Scientist: The target is a MobA-like NTP transferase domain-containing protein from Gammaproteobacteria, possibly just one domain of it.

Its sequence is: MSAPRTDAALAGIVLAGGQSRRMGRDKAMLPWKEGSLLTHMRALLGEAGAHRVVVSGAYPDFDGVVDVIPGQGPLGGLYSVVQTLPDSTAWVVPVDMPRLDVALLHRLRDAPAAACAIFAGQPLPMRLRIDARTRATLAKLLADADGPRSLRVLQQTLGTVELPALEDAAGRLSNCNTPEQFKELVA

The starting design, a 92-residue minibinder, is: DREFRRLAREVRRIIREARREGLTPEIRREYRRALIRFIIYLIANPAYVRAAPPLFIAINRFFRRFGIRESVWQYFKQNYLLRLLRRQEAAQ

Predicted starting complex, target first:
């Protein structure tokens, strides 16, 4: 009997290990409000309804998933995390997007069915279907030593729906990549 | 299967080249690439982890001979190998 799928809550993934070191220190541990960027992004995913939150990176206090293959950027982190999850659907967020909110995550959750959903022009945040095809695609990209390592290549390969980026949403999708950007966000 | 044997032969070939010529930058690069492919294969096919001990021994001897302290292989061993073995036991 084919019952309607019970909509399981999404998993949450914070990509903290890849690009978090651009500021010459661990960006994930930068102060944000009452904690760090990492604790903030984990809490956001919980508030959005994630039934579990997995951290990509060497963060023992958060049971972070260390990359199987180091030095492969966000793609390597994602590959490693998806090995720890059952078939599921997940939000994937960067650590450096502290203005992201629940409303935008819910828009991704509710986007049309596809392997990936993103806001136009923004490879993160994304909703990602985790299944055998996604795992195989990540493995193939990483096995090609000279191949591309971008999330965009993954998204193009799997098939992606793009939601319009609203003018208001541009501020909520801002990254914190420099000390000046961090100061602007906390002001 | 055929892919496991191909990958294992590639790793062994590069070890033999390193014994003859030393660990040149080119041989180091080839070895890293071959190990990455092998690790990805084992993650996707954990049943072959139990078939690989002779190759694991060869890799460990190679690292010891050339003083390689940090590698994709060490990360795999430390962080994933026991997890893969436990996963295979649970599937039985």
């Amino acid at each position: 009997m084919s019952a309607p799928r019970t909509d399981a809550a999404l998993a949450g993934i914070v990509l903290a290990g890849g690009q978090s070191r651009r500021m010459g220190r661990d960006k994930a541990m930068l102060p944000w409000k009452e904690g760090s960027l990492l604790t903030h992004m984990r809490a956001l995913l919980g508030e959005a309804g994630a039934h579990r939150v997995v951290v990509s990176g060497a963060y023992p206090d958060f049971d972070g998933v260390v990359d199987v293959i180091p030095g492969q950027g966000p793609l390597g982190g994602l590959y490693s995390v998806v090995q720890t999850l059952p078939d599921s659907t997940a939000w994937v967020v960067p650590v450096d997007m502290p203005r992201l909110d629940v409303a935008l995550l819910h828009r991704l959750r509710d986007a049309p069915a596809a392997a990936c959903a993103i806001f136009a022009g923004q490879p993160l945040p994304m909703r990602l279907r985790i299944d055998a095809r996604t795992r195989a695609t990540l493995a193939k990209l990483l096995a090609d030593a000279d191949g591309p390592r971008s999330l965009r290549v993954l998204q193009q390969t799997l098939g992606t729906v793009e939601l319009p980026a609203l003018e208001d949403a541009a501020g909520r999708l801002s990254n914190c990549n420099t000390p000046e950007q961090f100061k602007e966000l906390v002001a | 299967d055929r892919e496991f044997r191909r990958l294992a032969r590639e790793v062994r070939r590069i070890i033999r080249e390193a014994r003859r010529e030393g660990l040149t930058p080119e041989i180091r690069r080839e070895y890293r690439r071959a190990l990455i492919r092998f690790i990805i294969y084992l993650i996707a096919n954990p049943a072959y982890v139990r078939a690989a001990p002779p190759l694991f021994i060869a890799i460990n001897r190679f690292f010891r001979r050339f003083g390689i302290r940090e590698s994709v292989w060490q990360y795999f061993k430390q962080n994933y190998l026991l997890r893969l073995l436990r996963r295979q036991e649970a599937a039985q």

Where is the site?

Colleague: It includes a largely hydrophobic target loop from Val65 to Pro70, nearby Gln72, the helical residues Tyr79, Ser80, Gln83, Ala139, Leu142 and Ala143, and the loop residues Ala145 and Asp146. The binder meets it with helices 2 and 4. Every structure and effect on binding here comes from computation rather than experiment.

Scientist: What does F76M do in binder helix 4?

Colleague: Phe76 only grazes the target's Val68. With methionine, predicted binding is much weaker, so the starting design remains the parent. No reliable complex emerges. That faint contact hardly explains the loss, though the ring may support the binder's own fold.

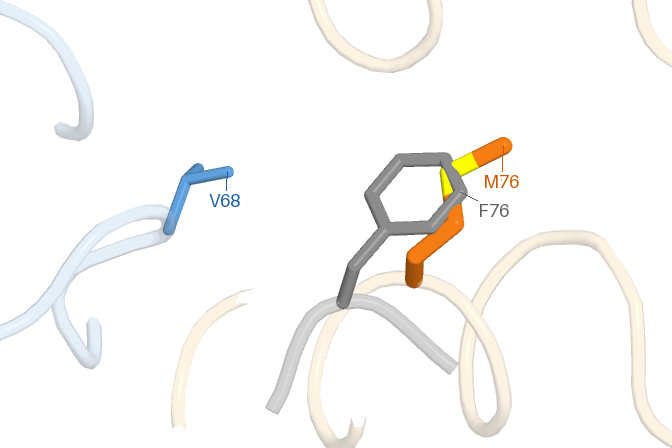
F76M laid onto the parent's pose near target Val68, with the old side chain gray, the new one orange and target residues blue. Only one of the repeated predictions is pictured each time, with dashes for its possible hydrogen bonds; the text follows the consensus of the predictions, so the two can differ.

Scientist: In helix 2, Arg37 rests against the target's Ala143. How does R37F fare?

Colleague: It underperforms badly in silico and is dropped. The binder has no dependable placement, perhaps because a rigid, uncharged ring is a poor substitute for a flexible, charged chain.

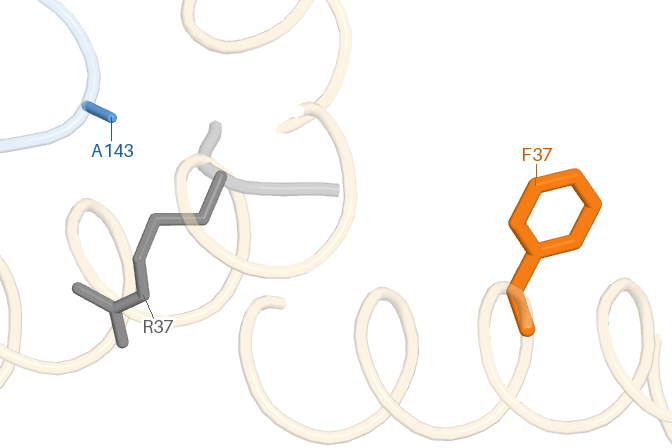
R37F laid onto the parent's pose, with target Ala143.

Scientist: What about Y75H, where the helix 4 tyrosine lies on target Pro70?

Colleague: Predicted binding is stronger, and this variant becomes the parent. His75 keeps the proline contact and adds a hydrogen bond to the backbone of target Asp67. The smaller ring probably puts a nitrogen within reach of that backbone. Meanwhile, contact with target Ile69 passes from binder Ile40 to Ile39.

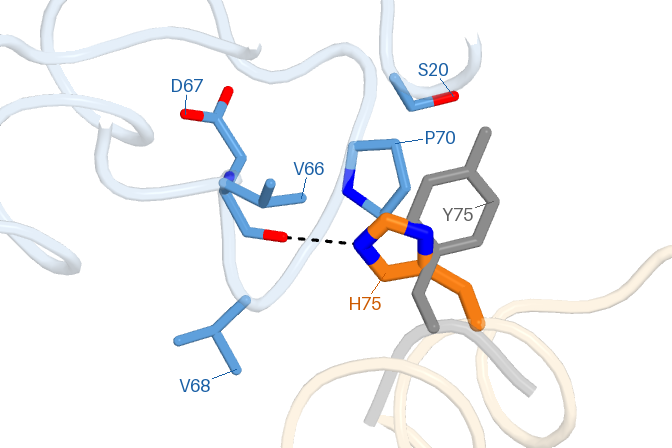
Y75H with target Ser20, Val66, Asp67, Val68 and Pro70.

Scientist: One helical turn along, Asn79 contacts target Val66. What happens with N79W?

Colleague: The predicted effect is strongly negative, so asparagine stays. The variant's position on the target is uncertain, and tryptophan may simply be too bulky beside this loop.

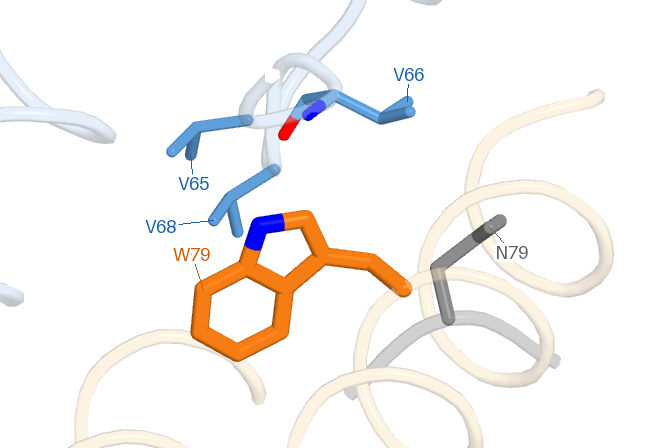
N79W with target Val65, Val66 and Val68.

Scientist: And R37K, back at the arginine against target Ala143?

Colleague: Predicted binding is essentially unchanged, and the parent is kept. Lysine barely reaches Ala143, which suggests that a flexible, positive side chain matters more here than close packing.

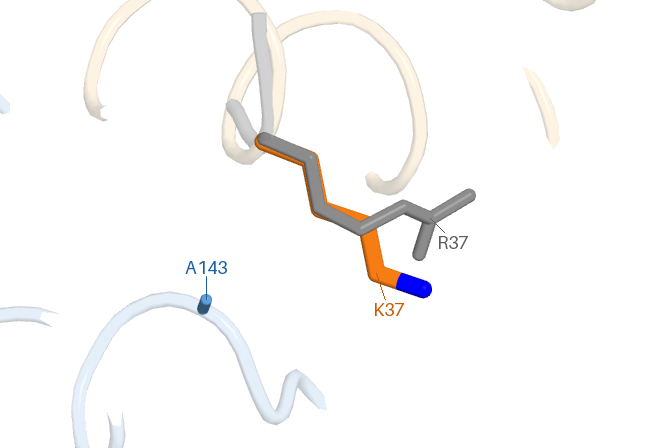
R37K with target Ala143.

Scientist: What comes of combining N79H, R87K and Q88A in helix 4?

Colleague: Asn79 touches target Val66, while Arg87 and Gln88 make no lasting target contact. This variant outperforms the parent in silico, and all three substitutions carry forward. His79 still sits against Val66, and the other two stay off the interface. A compact ring might fit where tryptophan seems not to, but the contacts don't explain the gain, and no single substitution can take the credit.

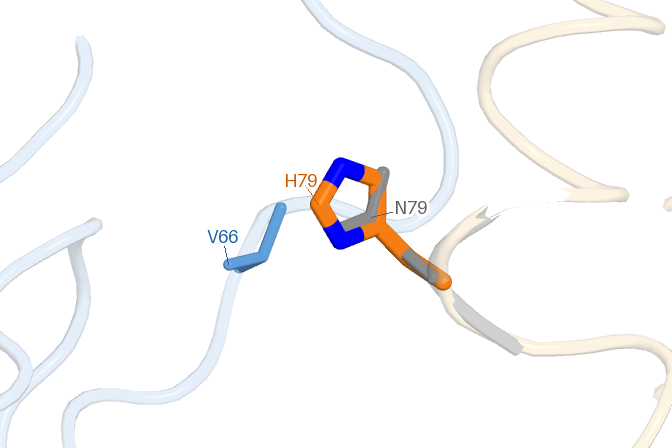
N79H with target Val66.

Scientist: Arg33 in helix 2 leans on target Ala145 and forms a salt bridge with Asp146. What does R33K do?

Colleague: The predicted effect is neutral, so arginine stays. Lysine preserves both interactions, presumably because either positive group can pair with the aspartate.

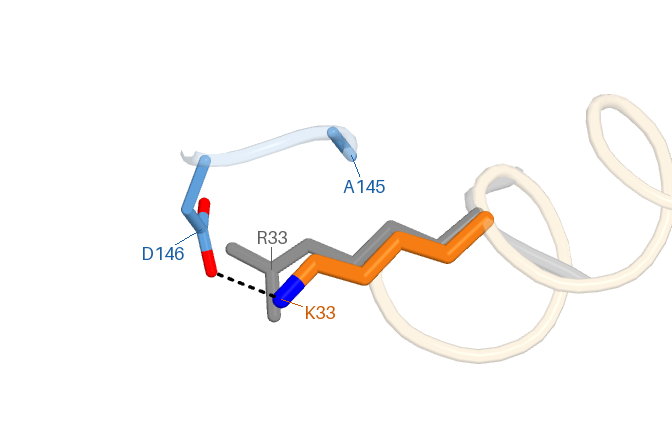
R33K with target Ala145 and Asp146.

Scientist: How about I39V, at the helix 2 residue now touching target Ile69?

Colleague: It is expected to be a much weaker binder and is not kept. Valine loses Ile69 and only brushes target Val68, although binder Ile40 regains its Ile69 contact. Isoleucine's extra carbon apparently provides the reach needed to pack against the loop.

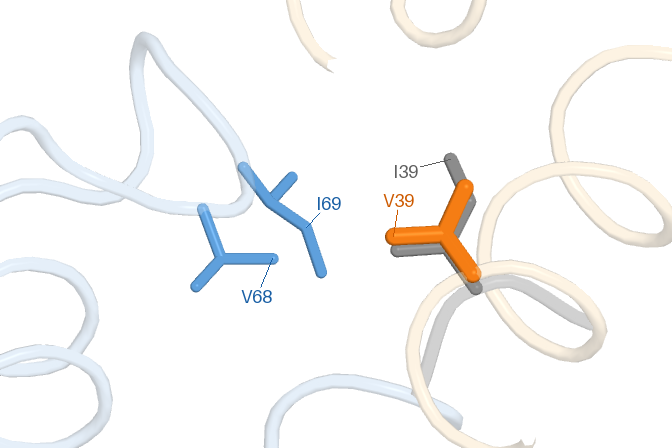
I39V with target Val68 and Ile69.

Scientist: Its neighbor Ile40 nestles against target Ala139, Leu142 and Ala143. What is the result of I40D?

Colleague: That is expected to hurt severely, so the parent stands. No convincing bound arrangement appears. Burying a carboxylate against those nonpolar side chains would likely strip away its water without offering a partner in return.

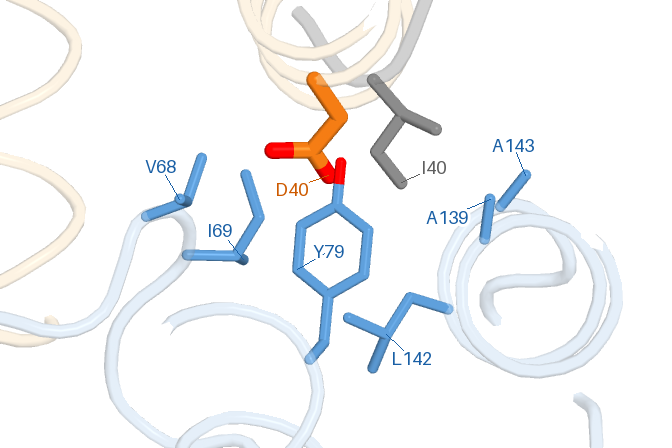
I40D laid onto the parent's pose, with target Val68, Ile69, Tyr79, Ala139, Leu142 and Ala143.

Scientist: And R32K, also in helix 2?

Colleague: Arg32 just skims target Pro70 and Gln72. The variant performs about like the parent in silico and isn't adopted. Lysine has no persistent target contact, so those glancing touches probably contribute little.

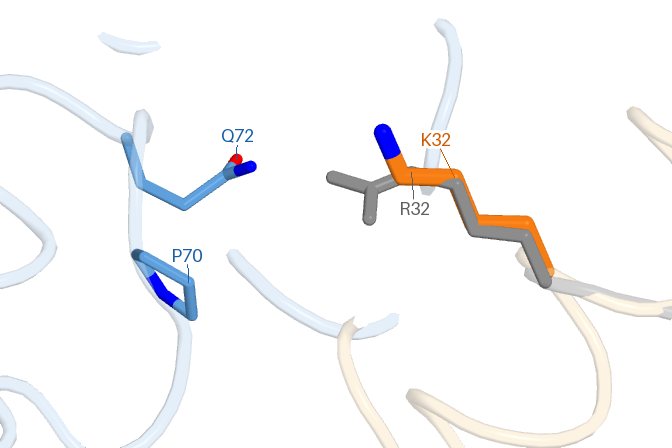
R32K with target Pro70 and Gln72.

Scientist: Tyr80 in helix 4 hydrogen-bonds to the backbone of target Val66 and lies against Val68. How does Y80L compare?

Colleague: Predicted binding is far weaker, and tyrosine is retained. The variant cannot be placed with confidence. Leucine is hydrophobic but has neither the ring nor the hydroxyl, and either loss could be responsible.

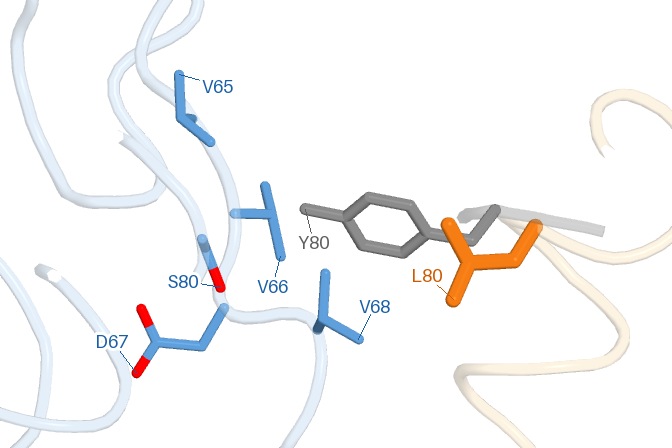
Y80L with target Val65, Val66, Asp67, Val68 and Ser80.

Scientist: Ser71 sits in a binder loop, without any consistent target contact. What about S71G?

Colleague: It is expected to help, and the variant becomes the parent. Glycine makes no consistent contact either, so the interface offers no direct explanation. Its backbone freedom may let the loop position helix 4 more comfortably.

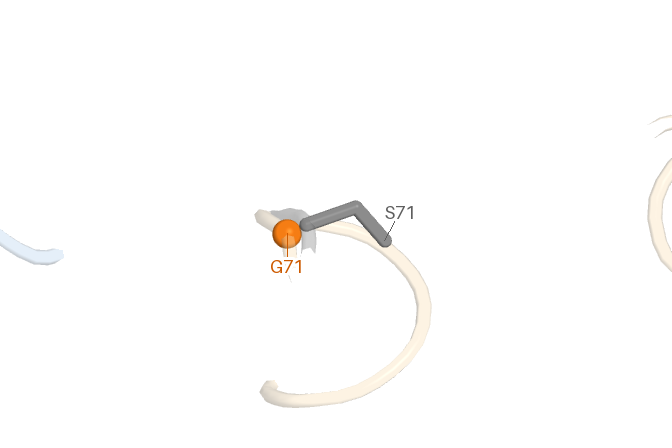
S71G, with no target residue close enough to be drawn.

Scientist: What does A51R do in helix 3?

Colleague: Ala51 doesn't steadily engage the target. Predicted binding hardly moves, and alanine stays. Arginine also finds no regular partner on the target, so this position probably has room for a larger, charged residue.

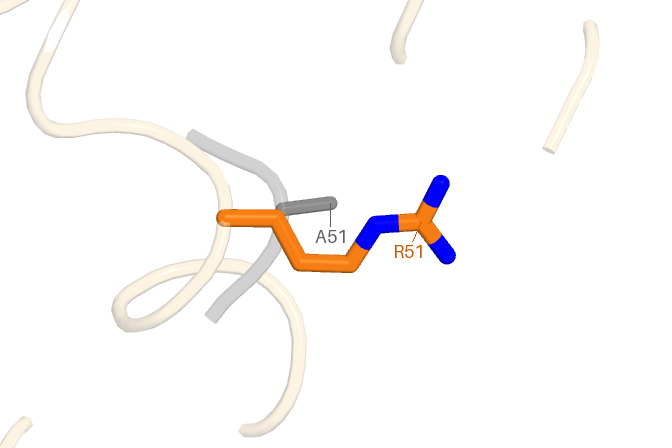
A51R, with no target residue near enough to show.

Scientist: And R37L?

Colleague: In the current parent, Arg37 both touches target Ala143 and hydrogen-bonds to its backbone. Leucine has a large negative predicted effect and is discarded. As with phenylalanine, there is no trustworthy complex. Since lysine is tolerated with little contact, the likely requirement is positive charge or a flexible polar chain, rather than that particular hydrogen bond.

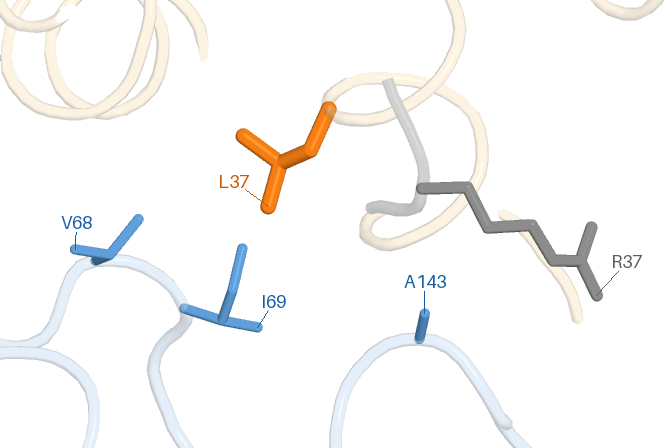
R37L laid onto the parent's pose, with target Val68, Ile69 and Ala143.

Scientist: How do I36R, I43M and Q74I fare together?

Colleague: In helix 2, Ile36 contacts target Ile69, and Ile43 contacts target Val68 and Gln83. Gln74 in helix 4 has no stable target contact. The combination greatly underperforms in silico, and none of it is kept. The binding geometry is unresolved. Placing charged Arg36 against a hydrophobic residue is a plausible cause, but the three effects can't be separated.

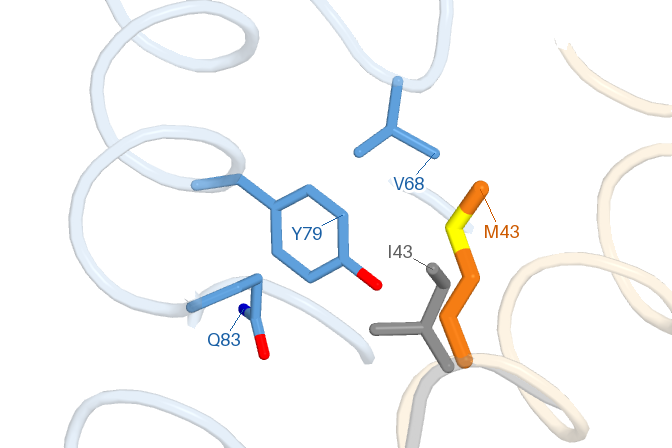
I43M laid onto the parent's pose, with target Val68, Tyr79 and Gln83.

Scientist: What about R33E, at the arginine that touches target Ala145 and pairs with Asp146?

Colleague: This variant is expected to be a far weaker binder, so arginine remains. No credible docked structure results. Glutamate would put a negative charge beside Asp146, likely turning attraction into repulsion, which fits the tolerance for lysine.

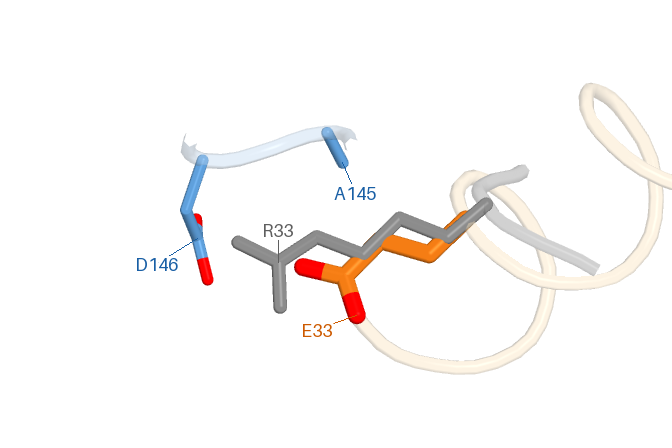
R33E laid onto the parent's pose, with target Ala145 and Asp146.

Scientist: Which design is best overall?

Colleague: The one carrying S71G, Y75H, N79H, R87K and Q88A. Its predicted binding is much stronger than the starting design's, and its interface is modelled with confidence.

Its sequence is: DREFRRLAREVRRIIREARREGLTPEIRREYRRALIRFIIYLIANPAYVRAAPPLFIAINRFFRRFGIREGVWQHFKQHYLLRLLRKAEAAQ

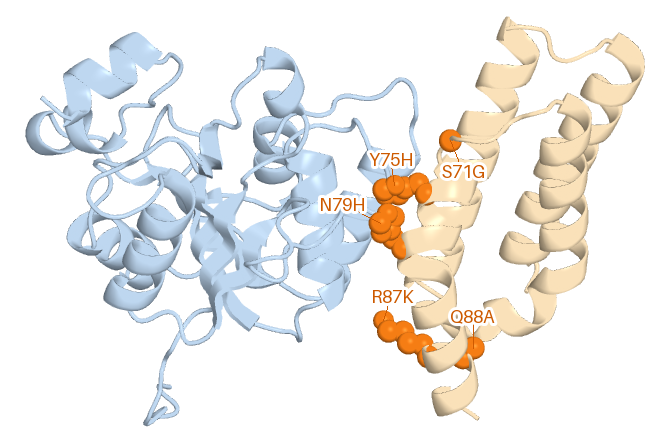
The whole final complex, with the target pale blue, the binder pale orange and side chains that differ from the start as orange spheres.

Scientist: So what does this target want from a binder?

Colleague: On helix 2, the predictions favor a hydrophobic face: Ile36 and Ile39 against target Ile69, Ile40 against target Ala139, Leu142 and Ala143, and Ile43 against target Val68 and Gln83. The evidence is clearest for Ile39 and Ile40, which are substituted individually. Beside that face, they favor arginine or lysine at binder position 33, pairing with target Asp146, and at 37, near target Ala143.

On helix 4, they favor rings with polar groups along the target loop. Binder His75 and Tyr80 each combine packing with a hydrogen bond to the target backbone, while His79 rests on target Val66, though its own contribution is uncertain. Glycine is favored at binder loop position 71, and positions 32 and 51 look tolerant.

The predictions argue against shortening binder Ile39, placing a negative charge at 33 or 40, or making 37 hydrophobic. They also disfavor methionine at 76, tryptophan at 79 and leucine at 80.